Designing a nanobody against yeast ribosomal protein eS10A

The surface this nanobody covers on eS10A, a small ribosomal subunit protein from Saccharomyces cerevisiae, centers on a few beta strands. They display valine, tyrosine and threonine side chains, with glutamates on the neighboring helices and loops.

Target sequence: MLMPKEDRNKIHQYLFQEGVVVAKKDFNQAKHEEIDTKNLYVIKALQSLTSKGYVKTQFSWQYYYYTLTEEGVEYLREYLNLPEHIVPGTYIQERNPTQRPQRRY

Starting nanobody: QVQLVESGGGLVQPGGSLRLSCVASGFSSAYFIAYPFGWFRQAPGKEREGLSRIGGILDDSTSYSDSVKGRFTISRDNAKNTVYLQMNSLKPEDTAVYYCARGGGYSGRGVEYRYWGQGTQVTVSS

Predicted starting complex, target first:
């Protein structure tokens, strides 16, 4: 699969950040629902990671469910050039309460 | 937009029970079943403490901190996009604001949870 490196990075970054990817089995769907890239790219990238043991996959009711494994965490940390103290999941913006928190995904 | 809303808190006597609910919205049920959820609490002047975690479709395991193991039970109802915390044998030291959070598909540690509810107050007092 020849996909742009930027798109592959978006998929890997999202997967590392969330630890979960959900993709509808709909190859006519141009864009993935959560990741700014083609739905097909998401499915193919996650298939590749699954075959390497970095992702667990289950298919149910027209959706692919992908969950990052412990081995996958280490692979993605290295791929994304992240420090060892950075772990999967969203960094919690638990700062002292103010009037309005700035929210980013 | 992901939103989590806790309910079921209140005042209860030592030895009593409460059941907390966390209703998730802003995403489809397909996404709800994929994600693990956790319960946390924060007492005044203390750090936020992780209590329990329940996995998603690819990991149906549960885990508990030593402080609540055997007294609290986490569960979920995927048809209602709701996570529960059944709290039994409550003690004054359980007094805190309780939060639910949606985690990634990895570890139940609190710093790994991005989406949090507003919290519900639980007060255990005679």
């Amino acid at each position: 699969m020849l996909m742009p490196k930027e798109d592959r990075n978006k998929i890997h970054q999202y997967l590392f950040q969330e630890g979960v990817v959900v993709a509808k089995k709909d190859f006519n769907q141009a864009k993935h629902e959560e990741i700014d890239t083609k739905n097909l790219y998401v499915i193919k990238a996650l298939q590749s990671l699954t075959s390497k043991g970095y992702v667990k996959t289950q298919f149910s009711w027209q959706y692919y469910y992908y969950t990052l494994t412990e081995e996958g965490v280490e692979y993605l940390r290295e791929y994304l050039n992240l420090p060892e103290h950075i772990v999967p999941g969203t960094y919690i913006q638990e700062r002292n309460p103010t009037q309005r928190p700035q929210r980013r995904y | 937009q992901v939103q989590l809303v806790e309910s079921g808190g209140g005042l209860v006597q030592p030895g009593g029970s409460l059941r907390l609910s966390c209703v998730a919205s802003g995403f489809s049920s397909a996404y709800f079943i994929a994600y693990p959820f956790g319960w946390f609490r924060q007492a005044p002047g203390k750090e936020r403490e992780g209590l329990s975690r329940i996995g998603g479709i690819l990991d149906d395991s549960t885990s508990y901190s030593d402080s609540v193991k055997g007294r609290f039970t986490i569960s979920r109802d995927n048809a209602k996009n709701t996570v529960y915390l059944q709290m039994n044998s409550l003690k004054p030291e359980d007094t805190a604001v309780y939060y639910c959070a949606r985690g990634g598909g990895y570890s139940g540690r609190g710093v790994e949870y991005r989406y949090w509810g507003q919290g519900t107050q639980v007060t255990v007092s005679s």

All structures here are computed, and every statement about binding is a prediction drawn from a modeled interface, not a measurement. Residues are numbered sequentially along each chain, without an antibody numbering scheme.

The starting nanobody is the first baseline, and all three of its binding loops meet the target. Tyr31 in CDR1 lies against target Val22 and Glu34, Leu58 in CDR2 rests on the strands, and Arg102 and Arg114 in CDR3 form salt bridges with target Glu18.

1. The first round puts asparagine in place of Tyr35, tyrosine in place of Val111 and methionine in place of Arg114. Predicted affinity decreases. In the baseline, Tyr35 touches target Val20, and Arg114 pairs with target Glu18, a salt bridge methionine cannot make. The variant cannot be placed reliably, so its contacts offer no firm explanation.

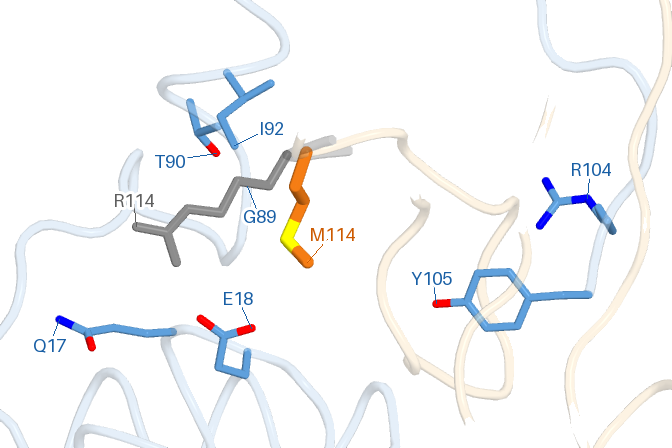
Methionine in place of Arg114 near target Glu18 and Thr90, with the old side chain gray, the new one orange and target residues blue. Here and below, any dashes link polar atoms that lie close in one sampled model; some don't hold up in repeat predictions, and the text doesn't count them.

2. Proline in place of Ala30, with glycine in place of Tyr106, is predicted to boost binding. Pro30 keeps the contact with target Tyr63 and adds Tyr65. Position 106 trades packing against target Glu70, Val73 and Pro88 for a backbone hydrogen bond with Gly19, and the nanobody shifts. Glycine may let the loop approach more closely. Both mutations enter the baseline.

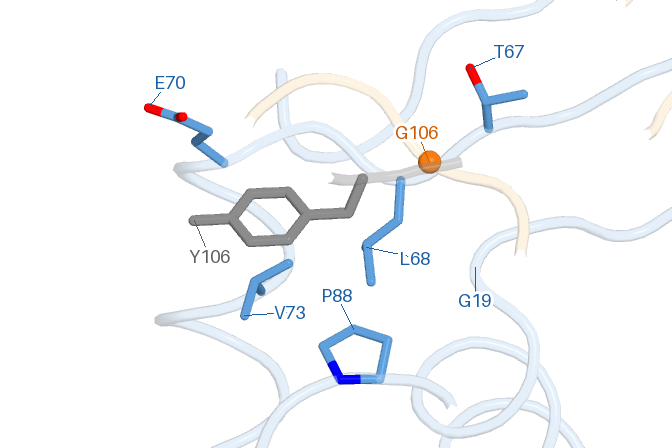
Glycine in place of Tyr106, with target Gly19, Glu70, Val73 and Pro88.

3. Phenylalanine in place of Leu58, asparagine in place of Gly104 and leucine in place of Arg109 leave predicted affinity about the same. Phe58 adds target Lys56, Asn104 hydrogen-bonds to target Gly89, and Leu109 meets target Val87 and Pro88. Hydrogen bonds to target Glu18 and Gly19 disappear elsewhere, perhaps canceling the gains. The baseline stays.

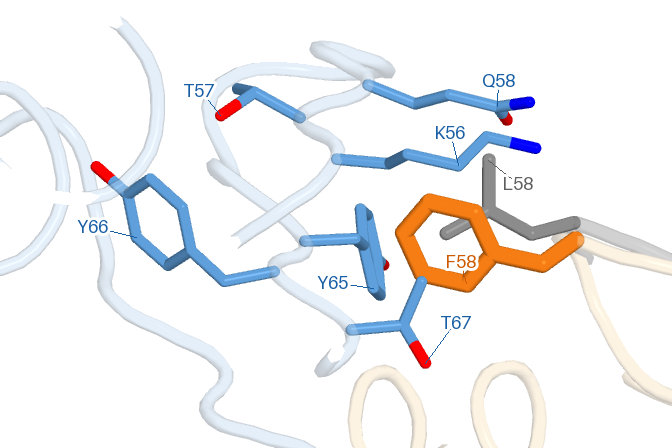
Phenylalanine in place of Leu58 near target Lys56 and Tyr65, with the old binder overlaid on the new pose.

4. Proline in place of Ser28, phenylalanine in place of Leu58 and valine in place of Glu112 are expected to enhance affinity. Pro28 exchanges a hydrogen bond to target Glu33 for packing against Glu33 and Glu34. Phe58 keeps leucine's partners, while position 112 moves from target Gln93 to Thr90, Tyr91 and Ile92. Added nonpolar contact is a plausible reason, and all three carry forward.

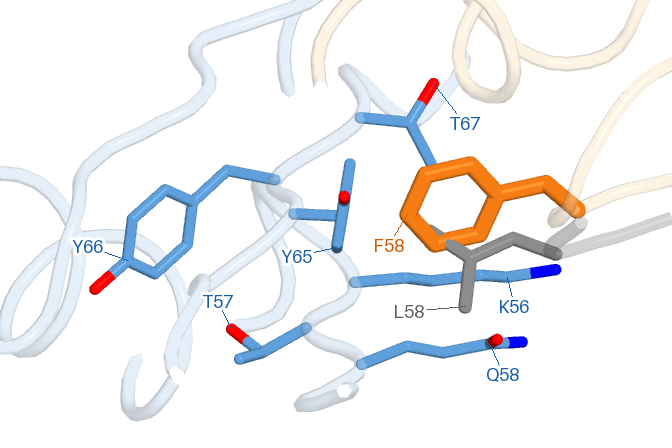
Phenylalanine in place of Leu58, with target Gln58, Tyr65 and Thr67.

5. With histidine in place of Pro28 and serine in place of Tyr31, predicted affinity decreases. His28 retains only target Glu34. Ser31 still touches target Val22, but loses tyrosine's hydrogen bonds to that residue's backbone and to target Glu33. Serine is probably too short to span this patch.

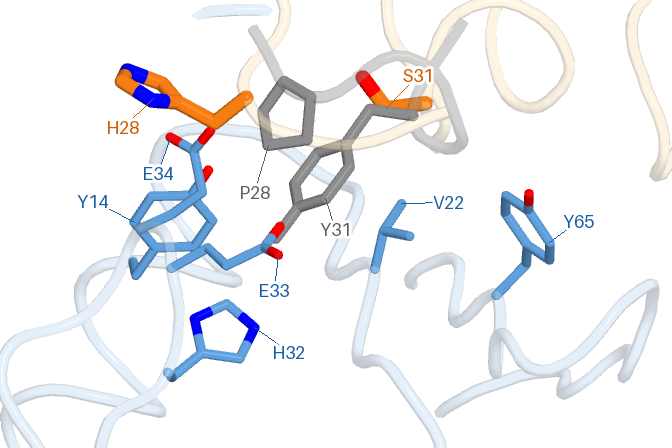
Serine in place of Tyr31 and histidine in place of Pro28, near target Val22, Glu33 and Glu34.

6. Alanine in place of Tyr31, paired with tyrosine in place of Phe58, is computed to be strongly unfavorable. Ala31 keeps only its packing against target Val22. Tyr58 hydrogen-bonds to the backbone of target Lys56 and Thr57 but leaves Tyr65 and Tyr66. The new polar contacts apparently cannot repay the losses at the two sites.

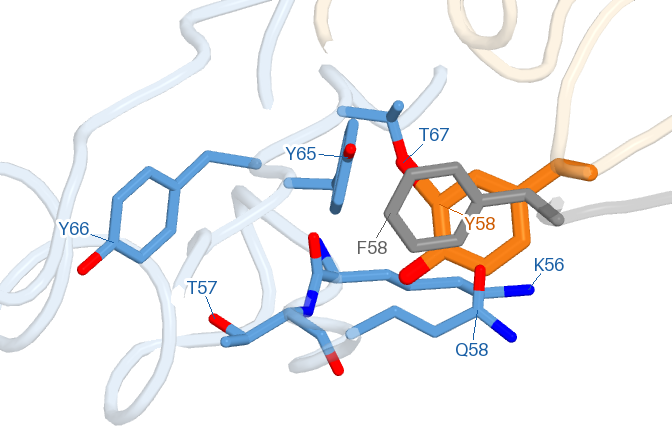
Tyrosine in place of Phe58, with target Lys56, Thr57 and Tyr65.

7. This round tries serine in place of Pro28, alanine in place of Ser107 and proline in place of Gly110. Predicted affinity decreases sharply. Ala107 gains a backbone hydrogen bond with target Leu68, and Pro110 meets target Arg104. However, Ser28 swaps its packing for a hydrogen bond to target Glu33, which binder Tyr31 releases as the pose moves. The cost may lie in CDR1.

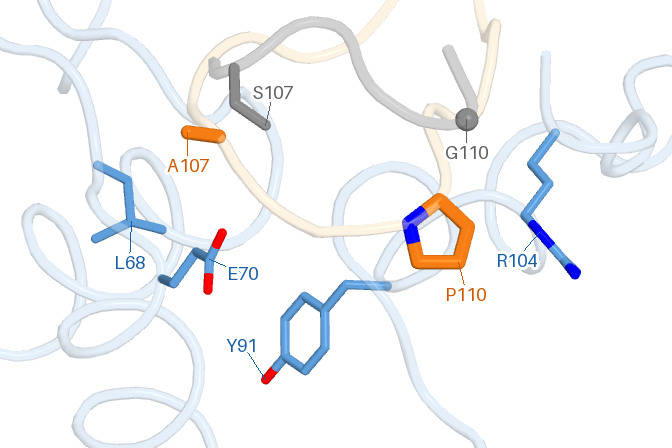
Alanine in place of Ser107 and proline in place of Gly110, near target Leu68 and Arg104.

8. Glycine in place of Ser61, asparagine in place of Gly104 and leucine in place of Ser107 are predicted to boost binding greatly. Where serine only grazed the surface, Leu107 settles against target Lys56, Thr67 and Thr69 and makes a backbone hydrogen bond with Leu68. Leucine likely suits the carbon-rich parts of those side chains. Asn104 meets target Pro88, position 61 still has no lasting contact, and hydrogen bonds to target Glu18 and Gly19 return in a shifted pose. All three join the baseline and share the credit.

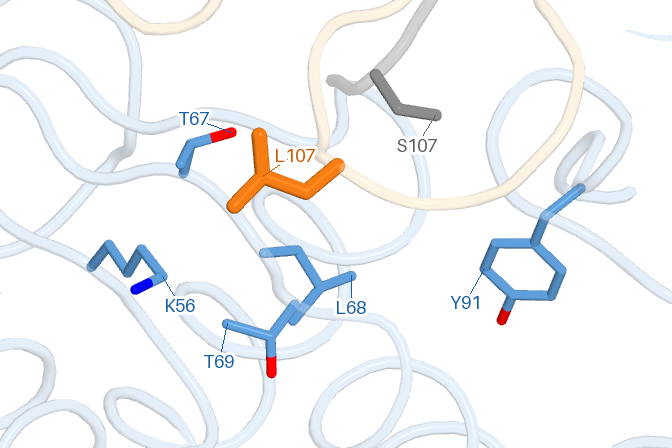
Leucine in place of Ser107, with target Lys56, Thr67, Leu68 and Thr69.

9. Asparagine in place of Pro30, leucine in place of Tyr31 and serine in place of Gly105 are expected to reduce affinity substantially. Asn30 touches target Tyr65 but loses the hydrogen bond to it. Leu31 covers target Val22 and Glu34 without tyrosine's hydrogen bonds. Ser105 loses the backbone bond with target Glu18, possibly because a side chain fits poorly there.

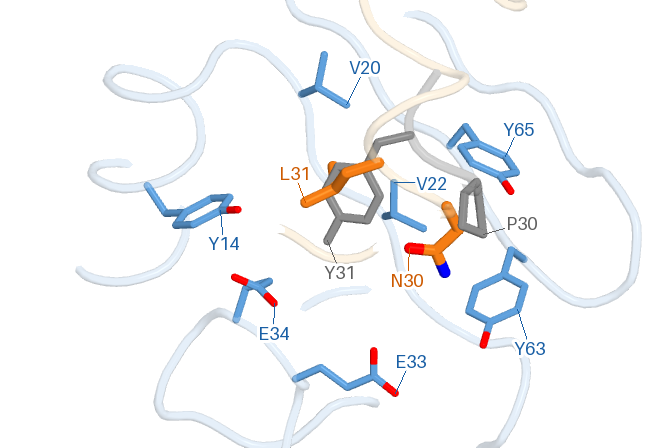
Leucine in place of Tyr31 and asparagine in place of Pro30, near target Val22, Glu34 and Tyr65.

10. With valine in place of Tyr31, isoleucine in place of Gly105 and serine in place of Arg114, predicted affinity decreases steeply. In the baseline, these positions hydrogen-bond to target Val22, Glu18 and Gln99, respectively. Disturbing them together could loosen both CDR1 and CDR3, but no dependable pose emerges to show it.

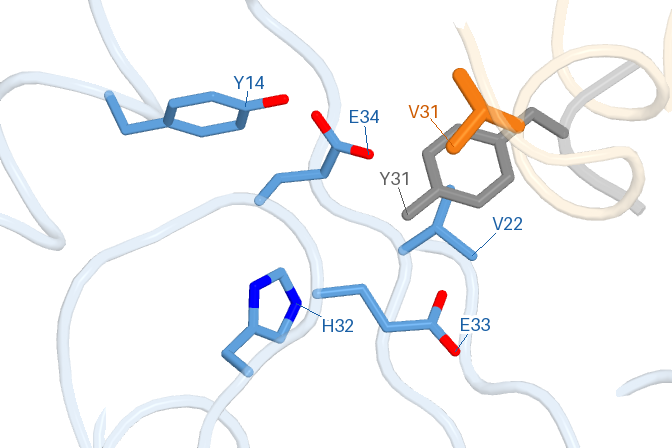
Valine in place of Tyr31, with target Val22, Glu33 and Glu34.

11. Serine in place of Pro28, tyrosine in place of Gly106 and serine in place of Leu107 are predicted to diminish binding greatly. Ser28 only brushes target Glu33. Tyr106 reaches target Leu68, Glu70 and Val73 but gives up hydrogen bonds with Gly19 and Thr67. Ser107 keeps the backbone bond with target Leu68 while losing leucine's packing, suggesting that this bond alone is not enough.

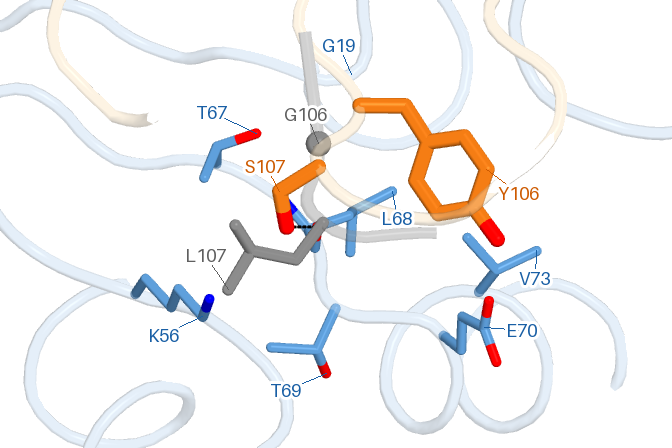
Tyrosine in place of Gly106 and serine in place of Leu107, near target Gly19, Thr67 and Leu68.

12. Next come serine in place of Pro28, alanine in place of Leu107 and glutamate in place of Val112. The combination is computed to be highly unfavorable. Ser28 again loses packing, Ala107 no longer reaches target Lys56 or Thr67, and Glu112 leaves the patch around target Thr90 for Pro101. Reduced nonpolar contact may explain the result.

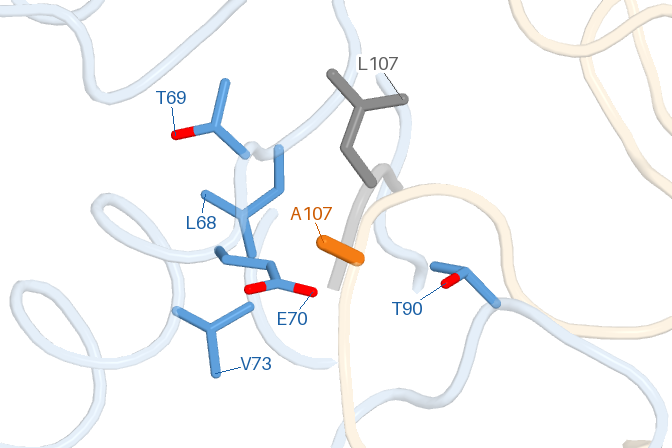
Alanine in place of Leu107 near target Leu68, Thr69 and Glu70, with the old binder overlaid on the new pose.

13. With threonine in place of Asn104, tyrosine in place of Arg109 and proline in place of Gly110, predicted affinity holds roughly steady. Thr104 touches target Glu18 instead of Pro88, and Pro110 has no stable partner. Tyr109 replaces a salt bridge to target Glu70 with packing against Leu68, Val73 and Pro88. Gains and losses seem to balance, and the baseline remains.

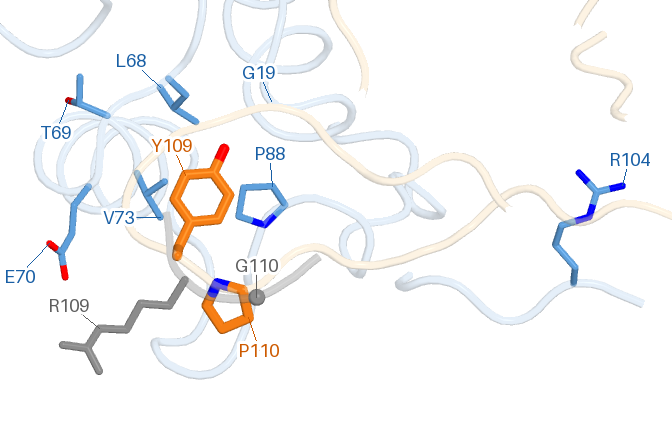
Tyrosine in place of Arg109 and proline in place of Gly110, near target Glu70, Val73 and Pro88.

14. Aspartate in place of Val111 and serine in place of Arg114 are expected to reduce affinity sharply. Asp111 loses the backbone hydrogen bond with target Tyr105. Ser114 bonds to the backbone of target Thr90 and Ile92, abandoning Gly89, Gln99 and Gln102. The nanobody shifts and CDR1 loses contacts too, so the damage may extend beyond the mutated loop.

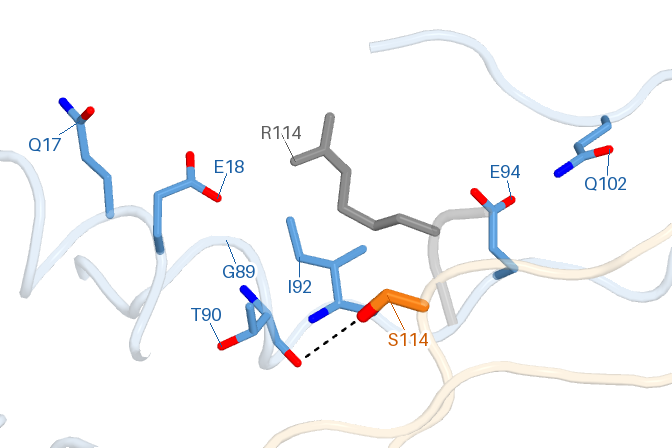
Serine in place of Arg114, with target Gly89, Thr90, Ile92 and Gln102.

15. Threonine in place of Phe58, phenylalanine in place of Gly106 and histidine in place of Gly108 bring a large decrease in predicted affinity. Thr58 hydrogen-bonds to target Lys56 and Thr67 but covers much less of the strands. Phe106 and His108 both lean on target Glu70, while glycine's bonds with target Gly19 and Thr67 vanish. As in round 11, a ring at 106 appears to displace backbone contacts.

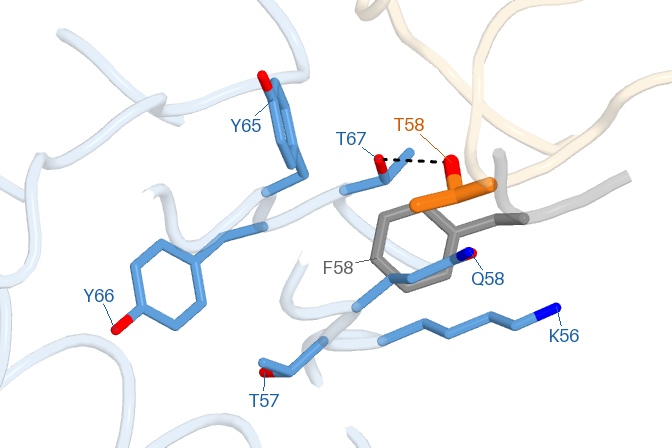
Threonine in place of Phe58, with target Lys56, Tyr65 and Thr67.

16. Valine in place of both Ala34 and Tyr113 is computed to be very unfavorable. Val34 touches the same target residues as alanine, Val20 and Tyr65, while Val113 loses target Tyr105. The pose changes and CDR1 sheds hydrogen bonds. Crowding at 34 or the missing ring at 113 could be responsible; the contacts do not settle which.

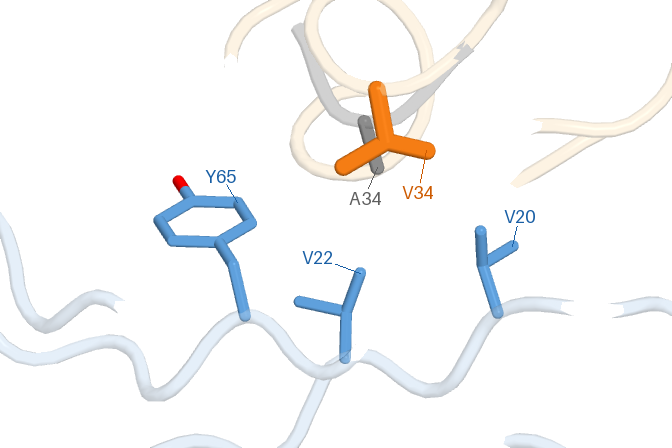
Valine in place of Ala34, with target Val20, Val22 and Tyr65.

17. Isoleucine in place of Pro30 and arginine in place of Tyr31 are predicted to diminish binding severely. Arg31 forms salt bridges with target Glu33 and Glu34, yet the hydrogen bonds to target Val22 and Tyr65 disappear, as does binder Pro28's packing. Matching the patch's charge seems to matter less than preserving the loop's fit.

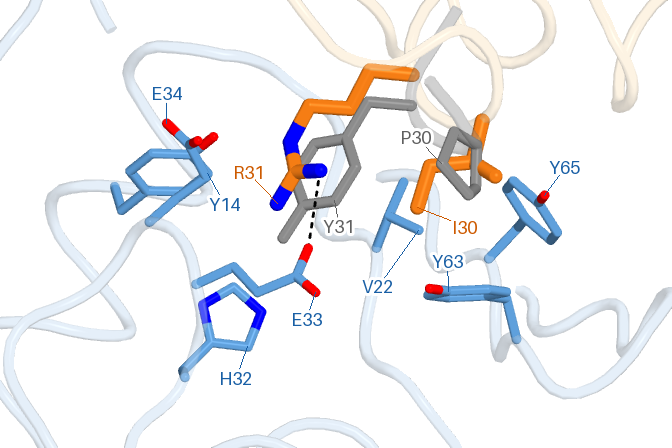
Arginine in place of Tyr31 and isoleucine in place of Pro30, near target Val22, Glu33, Glu34 and Tyr63.

18. Arginine in place of Leu107, histidine in place of Gly108 and tryptophan in place of Gly110 leave predicted affinity essentially unchanged. Arg107 still lies against target Lys56 and Thr67, its long carbon chain perhaps standing in for leucine. His108 meets target Glu70, Val73 and Pro88, and Trp110 meets target Val87 and Arg103, but CDR2 loses some strand contacts. The baseline is retained.

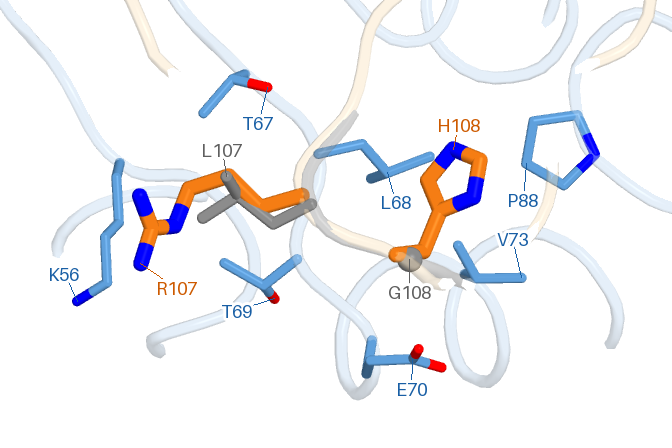
Arginine in place of Leu107 and histidine in place of Gly108, near target Lys56, Thr67 and Glu70.

The best design overall comes from round 8, with a confidently modeled interface and far higher predicted affinity than the start. It carries the new residues Pro28, Pro30, Phe58, Gly61, Asn104, Gly106, Leu107 and Val112.

Final nanobody: QVQLVESGGGLVQPGGSLRLSCVASGFPSPYFIAYPFGWFRQAPGKEREGLSRIGGIFDDGTSYSDSVKGRFTISRDNAKNTVYLQMNSLKPEDTAVYYCARGNGGLGRGVVYRYWGQGTQVTVSS

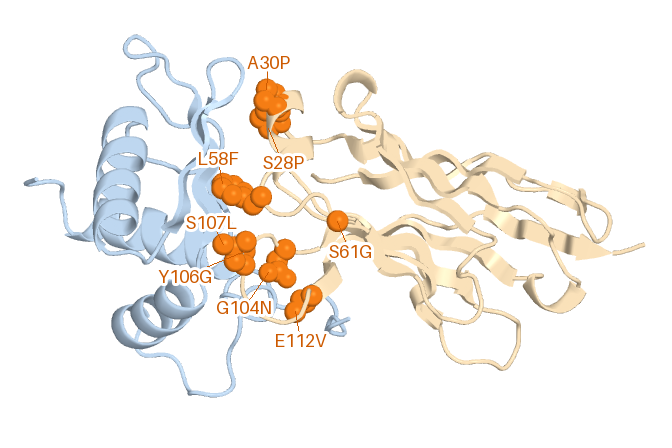
The final complex, with the target pale blue, the binder pale orange and side chains that differ from the start as orange spheres.

What does eS10A want from a binder? The mutations always come in groups, so preferences at single positions are inferences. In CDR1, the predictions favor prolines at 28 and 30 and tyrosine at 31, which combines packing with hydrogen bonds around target Val22 and Glu33. In CDR2, they favor a broad hydrophobic side chain at 58, such as phenylalanine, across the strands.

In CDR3, they favor glycines at 105 and 106 for backbone bonds with target Glu18 and Gly19, followed at 107 by a side chain long enough to reach target Lys56 and Thr67. Binder Arg102 supplies a salt bridge to target Glu18, while binder Val111, Val112, Tyr113 and Arg114 hold the target's C-terminal stretch. Binder positions 104 and 108 to 110 appear more tolerant.

The predictions argue against replacing binder Tyr31 or Arg114, adding side chains at 105 or 106, shrinking 107, or trading the packing at 58 for hydrogen bonds.